The target is VapC, a ribonuclease from Pseudomonadota that belongs to a family of toxins found in bacterial toxin–antitoxin systems. The site addressed here spans several helices and their adjoining loops, and mixes hydrophobic patches with charged side chains.

Target sequence: MSYLLDANALIALGWPAHEHHERMIRWFRAHARHGWATTAFTQAAFVRVISQPAFSGRPVAVSDIAEVLLRNTAHPKHRMLPMDFGFEHVLGCCTGGLRGHRQVTDAWLLALAVRHGVRLVTFDSGIGQLFATPDERARYLHTPA

Starting design, a 63-residue helical minibinder: MTKEEQKKEGKEILKKLIKKYEESGSKSVKNEFIIEFGKMLIRVYLDDDFIEWAYKQLKELKK

Co-folded model of the target and the binder:
């Protein structure tokens, strides 16, 4: 198991109209054989975000979006990672500080990546601010090319 | 089912949706295409020309 996808990376992978879809497909072909993960937060975000009319331009049935998720997470190298720790571990992983309410989900995903020794796959360059050092960022973060 | 059979089946699904979109112009049919193409994430077993073709078709589904 080498990778954990954040919500936006998972959406980019499973929704072909996403602006980063081509980057995620190339990433998937190059890296998915090493193992890739989702968690309850990212799976819930996938269904909720895509179902919103503002995202897709028209309402899309939750059941159709769930089927996309289920088909893609049936991939043989996919695992679901359990979120079996408390906020003490989350805060301990945020060596650069956790300051904004919008960072809380990212902090949990980053803590999950630290717990399992995997890299969080993200397009968001700002998430690295949760770590104090470049070595931590290189160890636990991955941005698709 | 072989890789070639999977490719053929996937193309037929998407071609039907392209025709349906050409007949209706409906954005909901465009979303049906996106959903069915998204379900093909196992397309790591499909070759690049199918994926490139499908992506080109998606871009051509404009209003």
């Amino acid at each position: 198991m080498s990778y954990l996808l954040d919500a936006n990376a998972l959406i980019a992978l499973g929704w072909p109209a996403h602006e980063h879809h081509e980057r995620m497909i190339r990433w998937f072909r190059a890296h998915a054989r090493h193992g890739w993960a989702t968690t309850a937060f990212t799976q819930a975000a996938f269904v909720r975000v895509i179902s919103q009319p503002a995202f897709s331009g028209r309402p899309v049935a939750v059941s159709d979006i769930a089927e996309v998720l289920l088909r893609n997470t049936a991939h043989p190298k996919h695992r679901m990672l359990p979120m079996d720790f408390g906020f003490e571990h989350v805060l301990g992983c945020c060596t650069g500080g956790l300051r904004g309410h919008r960072q809380v989900t990212d902090a949990w995903l980053l803590a999950l990546a630290v717990r399992h020794g995997v890299r969080l796959v993200t397009f968001d360059s700002g998430i690295g601010q949760l770590f104090a050092t470049p070595d931590e960022r290189a160890r636990y973060l991955h941005t698709p090319a | 089912m072989t890789k070639e059979e999977q490719k053929k089946e996937g193309k037929e699904i998407l071609k039907k949706l392209i025709k349906k979109y050409e007949e209706s112009g409906s954005k909901s049919v465009k979303n049906e295409f996106i959903i069915e193409f998204g379900k093909m994430l196992i397309r790591v077993y499909l070759d690049d020309d199918f994926i490139e073709w499908a992506y080109k078709q998606l871009k051509e589904l404009k209003k």

Initially, the binder's second helix supplied most of the interface, touching the target's Trp15–Pro16–Ala17 loop and its helical stretch from Asp64 to Asn72. The binder's third helix reached target Pro16, His21, Glu22 and Arg29. Every structure here was predicted, and every outcome was computed from those models rather than measured.

## Round 1: I34A/K39R

The paired substitutions I34A/K39R were predicted to be strongly deleterious. In helix 2, binder Ile34 had rested on target Trp15 and Ala17, while binder Lys39 formed a salt bridge with target Glu67. The variant could not be placed reliably. Arginine preserves the charge, so lost hydrophobic bulk was a plausible, though unisolated, cause.

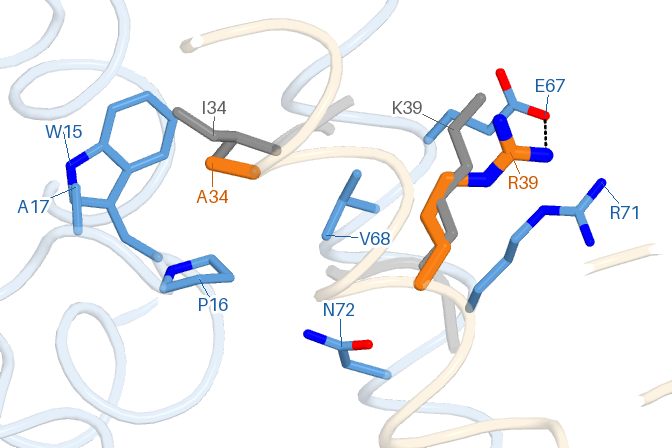
I34A/K39R near target Trp15, Ala17, Glu67 and Arg71, with old side chains gray, new ones orange and target residues blue. Dashes in these pictures mark polar contacts in a single prediction; a bond that most other predictions lack is treated as absent in the text.

## Round 2: R43A

With R43A, predicted affinity rose. Binder Arg43, in helix 2, had no consistent partner, and alanine only grazed target Arg71 and Asn72. The benefit probably came from removing a positive charge near that target arginine. This variant became the best design so far.

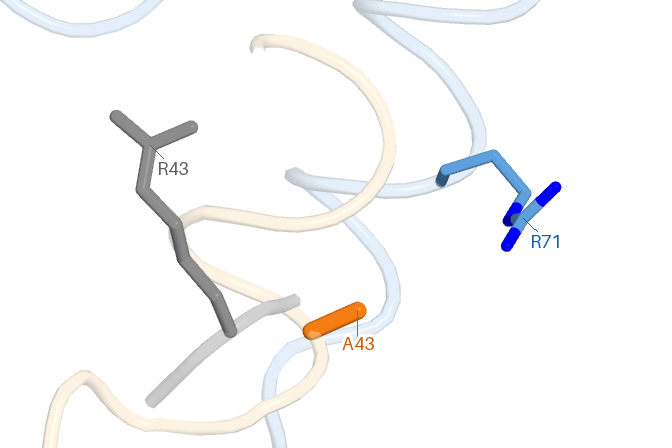
R43A beside target Arg71, with the old binder superimposed on the new pose.

## Round 3: L41S/A43E

L41S/A43E weakened the modelled interaction and was dropped. Binder Glu43 gained a salt bridge with target Arg71. However, binder Leu41 had leaned on target Pro16, whereas the small, polar serine merely brushed target Leu13, His21 and Ile25. Binder Tyr55 also lost its hydrogen bond to target His21. These losses may have outweighed the new charge pair.

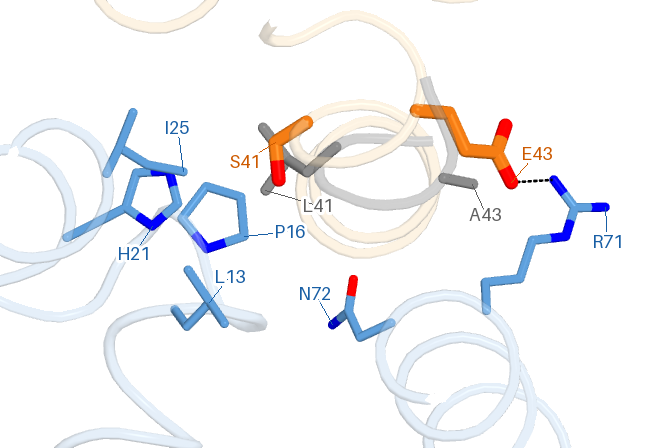
L41S/A43E with target Leu13, Pro16, His21, Ile25 and Arg71.

## Round 4: N31Q/G38A

N31Q/G38A, both in helix 2, was predicted to be neutral and was not kept. Binder Gln31 retained contact with target Val60 and added a hydrogen bond to the backbone of target Arg58. Binder Ala38 preserved glycine's backbone hydrogen bond to target Asn72 while touching target Trp15, Pro16 and Val68. Extra contacts alone did not guarantee a predicted gain.

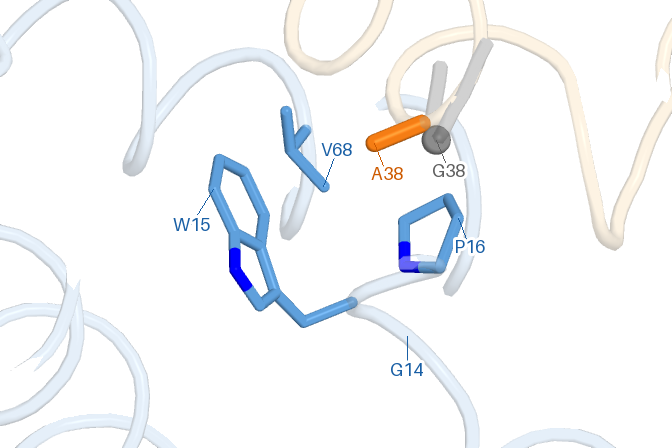
G38A among target Gly14, Trp15, Pro16 and Val68.

## Round 5: G38A/K62M

G38A/K62M brought a predicted gain, and both substitutions were carried forward. Binder Ala38 settled against target Pro16 and Val68, though without the hydrogen bond to target Asn72. In helix 3, binder Met62 lay against target Ala17, which lysine had scarcely reached. Both offered nonpolar surface to nonpolar partners, and alanine also favors helices more than glycine does, but neither was tested alone.

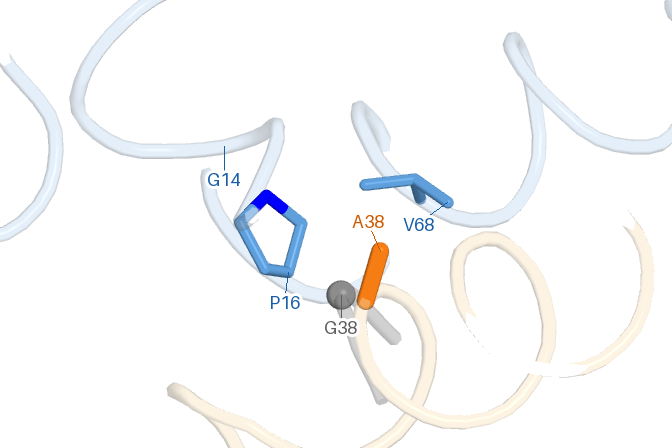
G38A facing target Gly14, Pro16 and Val68.

## Round 6: K39Y/L46W

Predicted affinity fell sharply with K39Y/L46W. Binder Lys39 had formed salt bridges with target Asp64 and Glu67, and the binder's loop residue Leu46 had covered target Ile25, Phe28 and Arg29. No trustworthy complex emerged. Tyrosine cannot replace the positive charge, and tryptophan may have been too bulky.

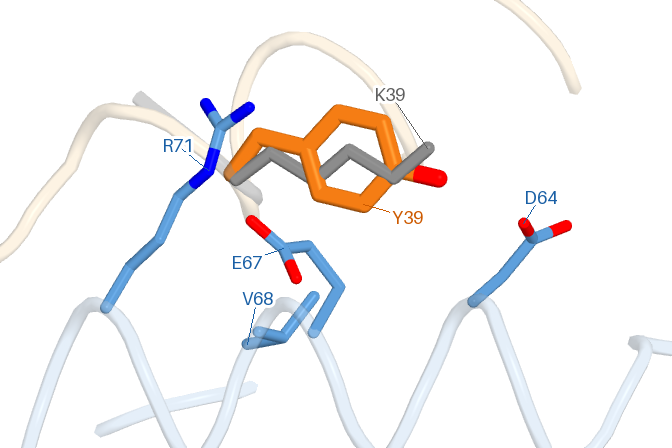
K39Y with target Asp64, Glu67, Val68 and Arg71.

## Round 7: A43E/Y45L

A43E/Y45L was expected to help, and both joined the best design so far. Binder Glu43 formed a salt bridge with target Arg71. In the loop after helix 2, binder Tyr45 had lacked a lasting contact, but leucine nestled against target Ile25, Phe28 and Arg29. It took over the Phe28 contact and the backbone hydrogen bond to Arg29 from binder Leu46. Complementary charge and a better aliphatic fit may both have contributed.

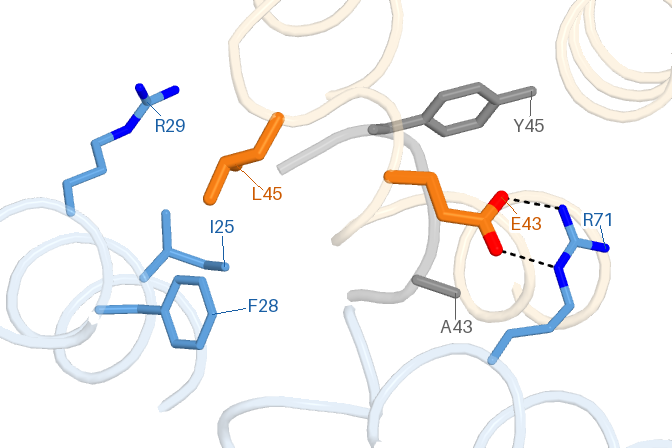
A43E/Y45L near target Ile25, Phe28, Arg29 and Arg71, with the old binder superimposed on the new pose.

## Round 8: F37A/L58R

A large predicted loss followed F37A/L58R. Binder Phe37 and Leu58, from helices 2 and 3, had both pressed against target Pro16, and the variant had no dependable binding orientation. Proline's ring suits hydrophobic neighbors, so shrinking one and charging the other probably left it poorly covered.

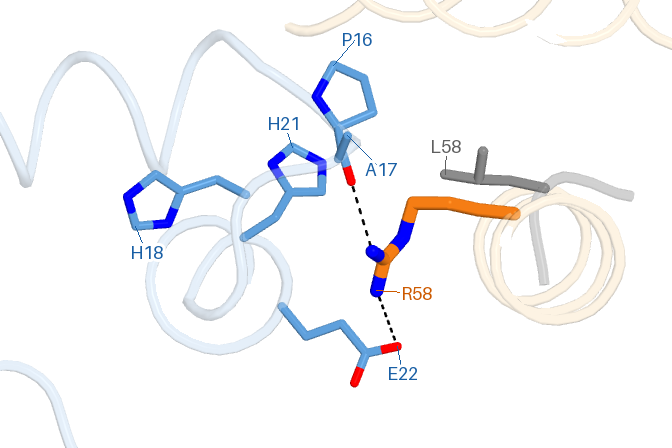
L58R near target Pro16, Ala17, His18, His21 and Glu22.

## Round 9: L58I

L58I made the modelled interaction much weaker. Binder Ile58 did not maintain leucine's contact with target Pro16, and the binder shifted, separating its Leu41 from that proline and its Ile42 from target Leu13. Isoleucine matches leucine in size but branches closer to the backbone, suggesting that shape mattered here as well as hydrophobicity.

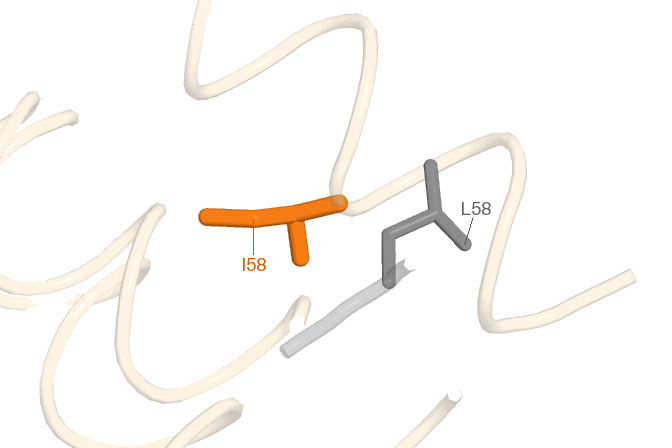
L58I, with the old binder superimposed on the new pose and no target residue near enough to draw.

## Round 10: K39R/I42D

K39R/I42D was expected to hurt badly. Binder Ile42, in helix 2, had sat among target Leu13, Phe28, Asn72 and His75, while binder Lys39 paired with target Asp64 and Glu67. The variant's placement was uncertain. Burying aspartate in a partly hydrophobic patch is usually costly, although K39R, now present in two large predicted losses, could have shared the blame.

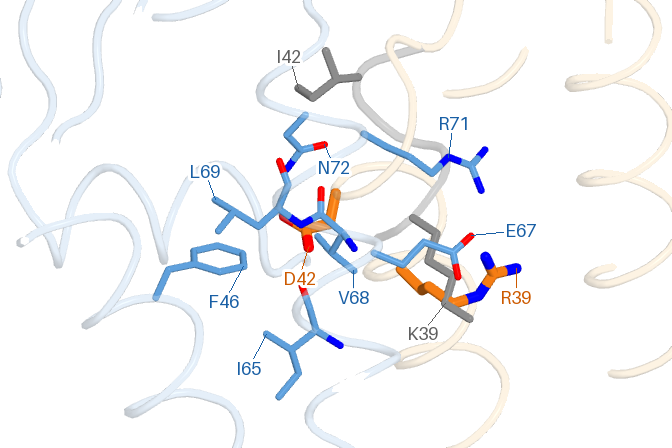
K39R/I42D overlaid on the earlier design's pose, near target Glu67, Val68, Arg71 and Asn72.

## Round 11: N31K

With N31K, predicted affinity fell steeply. Binder Asn31 had only skimmed target Ser56 and Arg58, yet the variant gave no convincing complex. Such light contacts explain little, though repulsion between the new lysine and target Arg58 is one possibility.

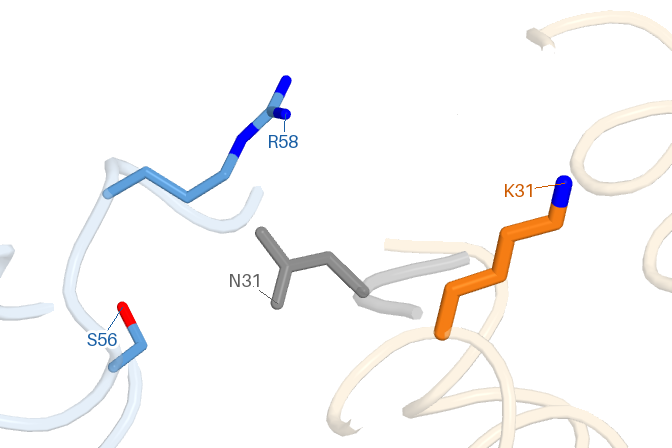
N31K overlaid on the earlier design's pose, beside target Ser56 and Arg58.

## Round 12: I35V/I42V

The helix 2 pair I35V/I42V was predicted to be highly deleterious. Binder Val35 kept target Asp64 but traded target Val60 for Trp15. Binder Val42 held target Phe28 and Asn72 but no longer reached Leu13 or His75. Each side chain lost just one carbon, which together may have left the interface underfilled.

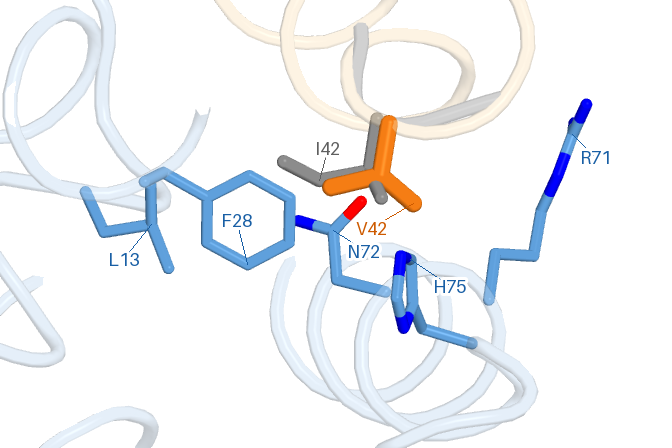
I42V among target Leu13, Phe28, Asn72 and His75.

## Round 13: A38I

A38I produced a large predicted loss. Like alanine, binder Ile38 touched target Trp15, Pro16 and Val68, and it added a backbone hydrogen bond to target Asn72. Nearby, however, binder Lys39 lost its packing against target Asp64, as did binder Leu41 against target Pro16. The larger side chain may have wedged apart closely fitting surfaces.

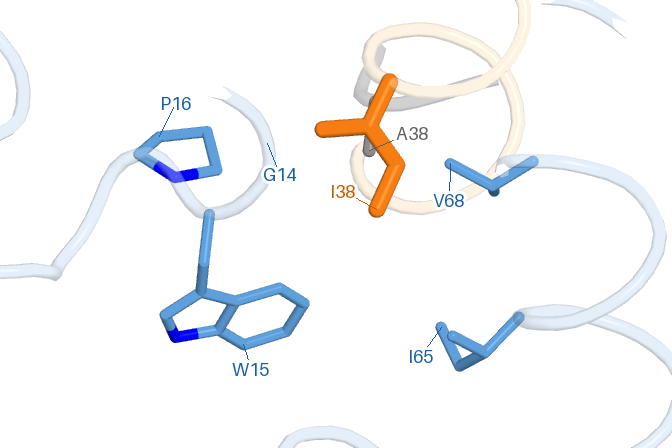
A38I among target Gly14, Trp15, Pro16, Ile65 and Val68.

## Round 14: K27E/L45F

The modelled interaction became far weaker with the loop substitutions K27E/L45F. Binder Glu27 came lightly against target Arg58, where lysine had made no stable contact. Binder Phe45 gave up leucine's hold on target Ile25 and Phe28 and hardly met Arg29. Like the original tyrosine, this aromatic side chain seemed a poor fit.

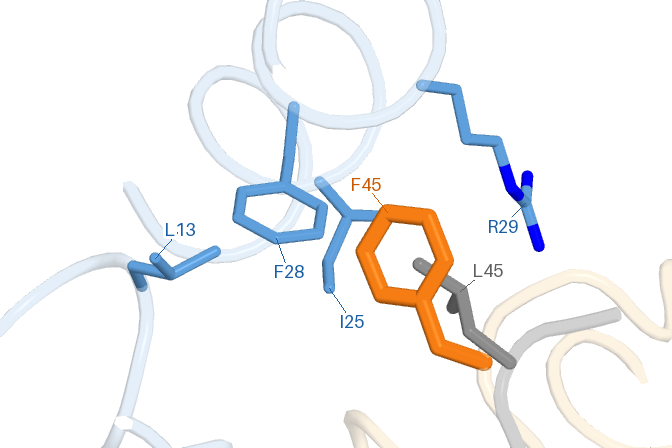
L45F with target Leu13, Ile25, Phe28 and Arg29.

## Round 15: Q6W/I34F

Q6W/I34F was expected to hurt considerably. In helix 1, binder Trp6 kept glutamine's contact with target Arg71, while binder Phe34 extended beyond target Trp15 to Pro16 and Ala17. Meanwhile binder Ala38 parted from target Trp15, and binder Lys39 lost its backbone hydrogen bond to target Arg71. Either added ring could have displaced its neighbors.

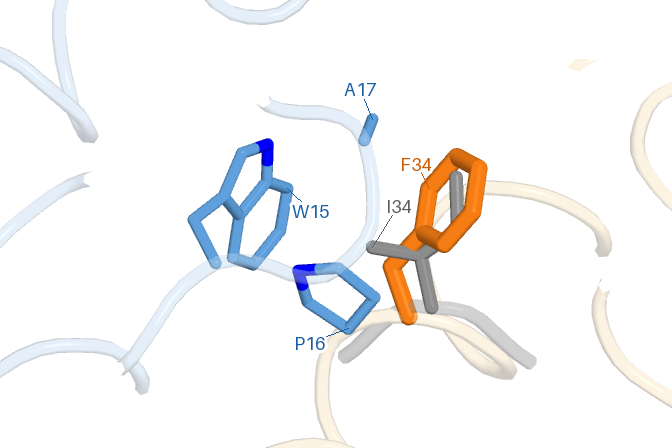
I34F against target Trp15, Pro16 and Ala17.

## Round 16: Q6M/N31L

For Q6M/N31L, the result was a steep fall in predicted affinity. Binder Gln6 had rested on target Arg71, and binder Asn31 had lain at the edge of target Ser56 and Arg58. The variant could not be positioned with confidence. Hydrophobic replacements may have suited these polar surroundings poorly, but the contacts did not settle the cause.

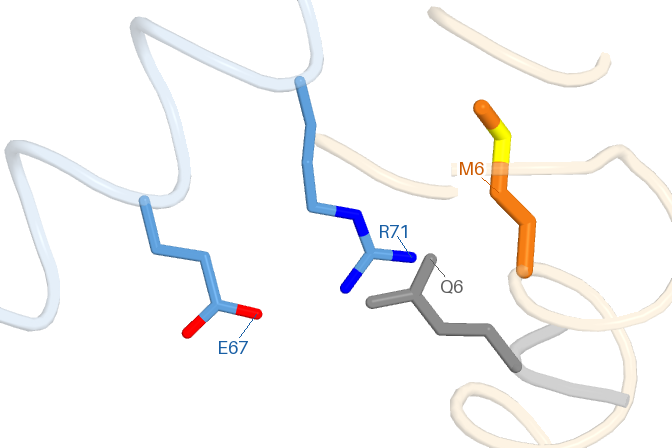
Q6M overlaid on the earlier design's pose, near target Glu67 and Arg71.

## Round 17: I42V/L45F

I42V/L45F was predicted to be strongly deleterious. Binder Val42 lost target His75, and binder Phe45 found no persistent partner. Binder Leu46 took up contact with target Ile25 and Phe28, apparently without compensating. Both substitutions had appeared in earlier predicted losses, though neither was isolated.

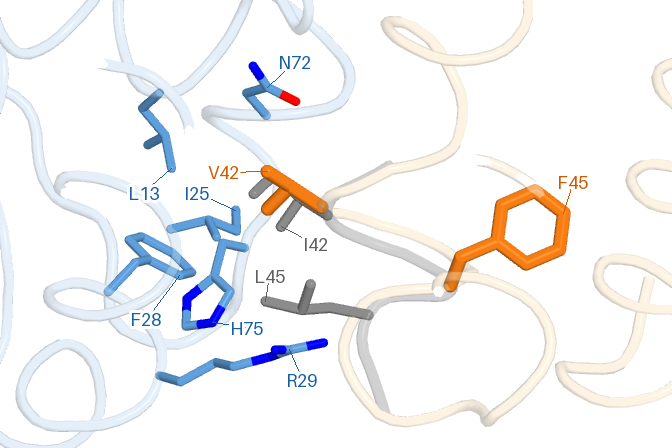
I42V/L45F with target Leu13, Ile25, Phe28, Arg29, Asn72 and His75.

## Round 18: F37I

F37I weakened the modelled interaction. Binder Ile37 still touched target Pro16, but binder Ala38 lost target Trp15 and binder Lys39 lost target Val68, while binder Asn31 gained a hydrogen bond to the backbone of target Arg58. A flat aromatic ring probably complemented the proline better than a branched chain did.

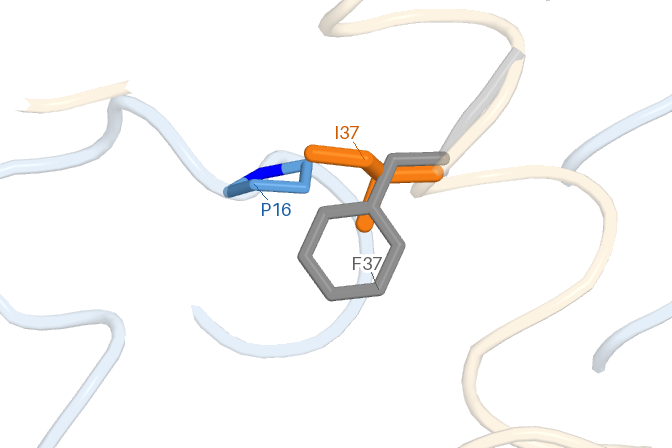
F37I beside target Pro16.

## Round 19: A38E/L46K

A38E/L46K led to a large predicted loss. Binder Ala38 had been tucked against target Trp15, Pro16 and Val68, and binder Leu46 had just reached target Arg29. No reliable arrangement was found for the variant. Glutamate likely brought charge and bulk into a tight nonpolar space, and lysine may have repelled the arginine.

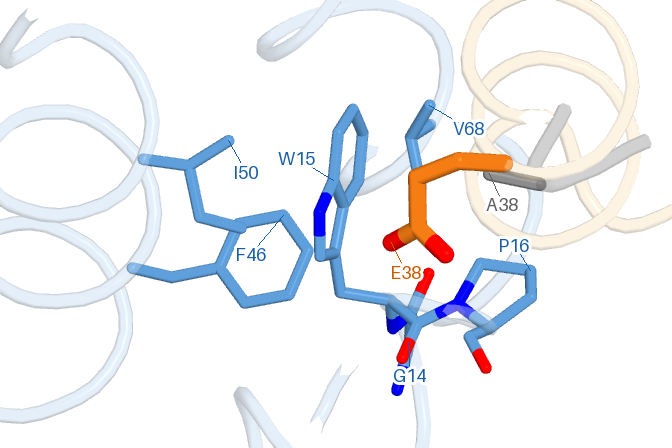
A38E overlaid on the earlier design's pose, near target Trp15, Pro16, Phe46, Ile50 and Val68.

## The final design and what the target favors

The best design overall came from round 7 and carried G38A/R43E/Y45L/K62M relative to the start. Its modelled interaction was far stronger than the starting design's, and its interface was predicted with confidence.

Final sequence: MTKEEQKKEGKEILKKLIKKYEESGSKSVKNEFIIEFAKMLIEVLLDDDFIEWAYKQLKELMK

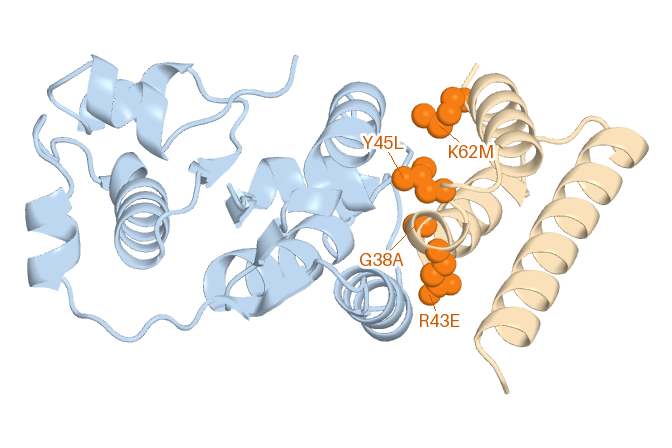
The final complex, with the target pale blue, the binder pale orange and side chains that differ from the start shown as orange spheres.

The predictions favor a closely fitted hydrophobic cover over the target's Trp15–Pro16–Ala17 loop, supplied by binder Ile34, Phe37, Ala38, Leu41, Leu58 and Met62. Single substitutions gave the clearest guidance: phenylalanine over isoleucine at 37, a small residue at 38, and leucine over isoleucine at 58. Paired substitutions suggested, less directly, keeping binder Ile35 against target Val60, binder Ile42 against target Leu13, Phe28 and His75, and binder Leu45 against target Ile25 and Phe28.

Around this core, the models favor complementary polar partners: binder Lys39 for target Asp64 and Glu67, binder Glu43 for target Arg71, and binder Tyr55 for target His21. They argue against positive charge at binder positions 31 and 43, near target arginines, and against bulk at 38. More tentatively, they disfavor charge at binder positions 38, 42 and 58, aromatic rings at 45, and trimming the hydrophobic side chains of helix 2.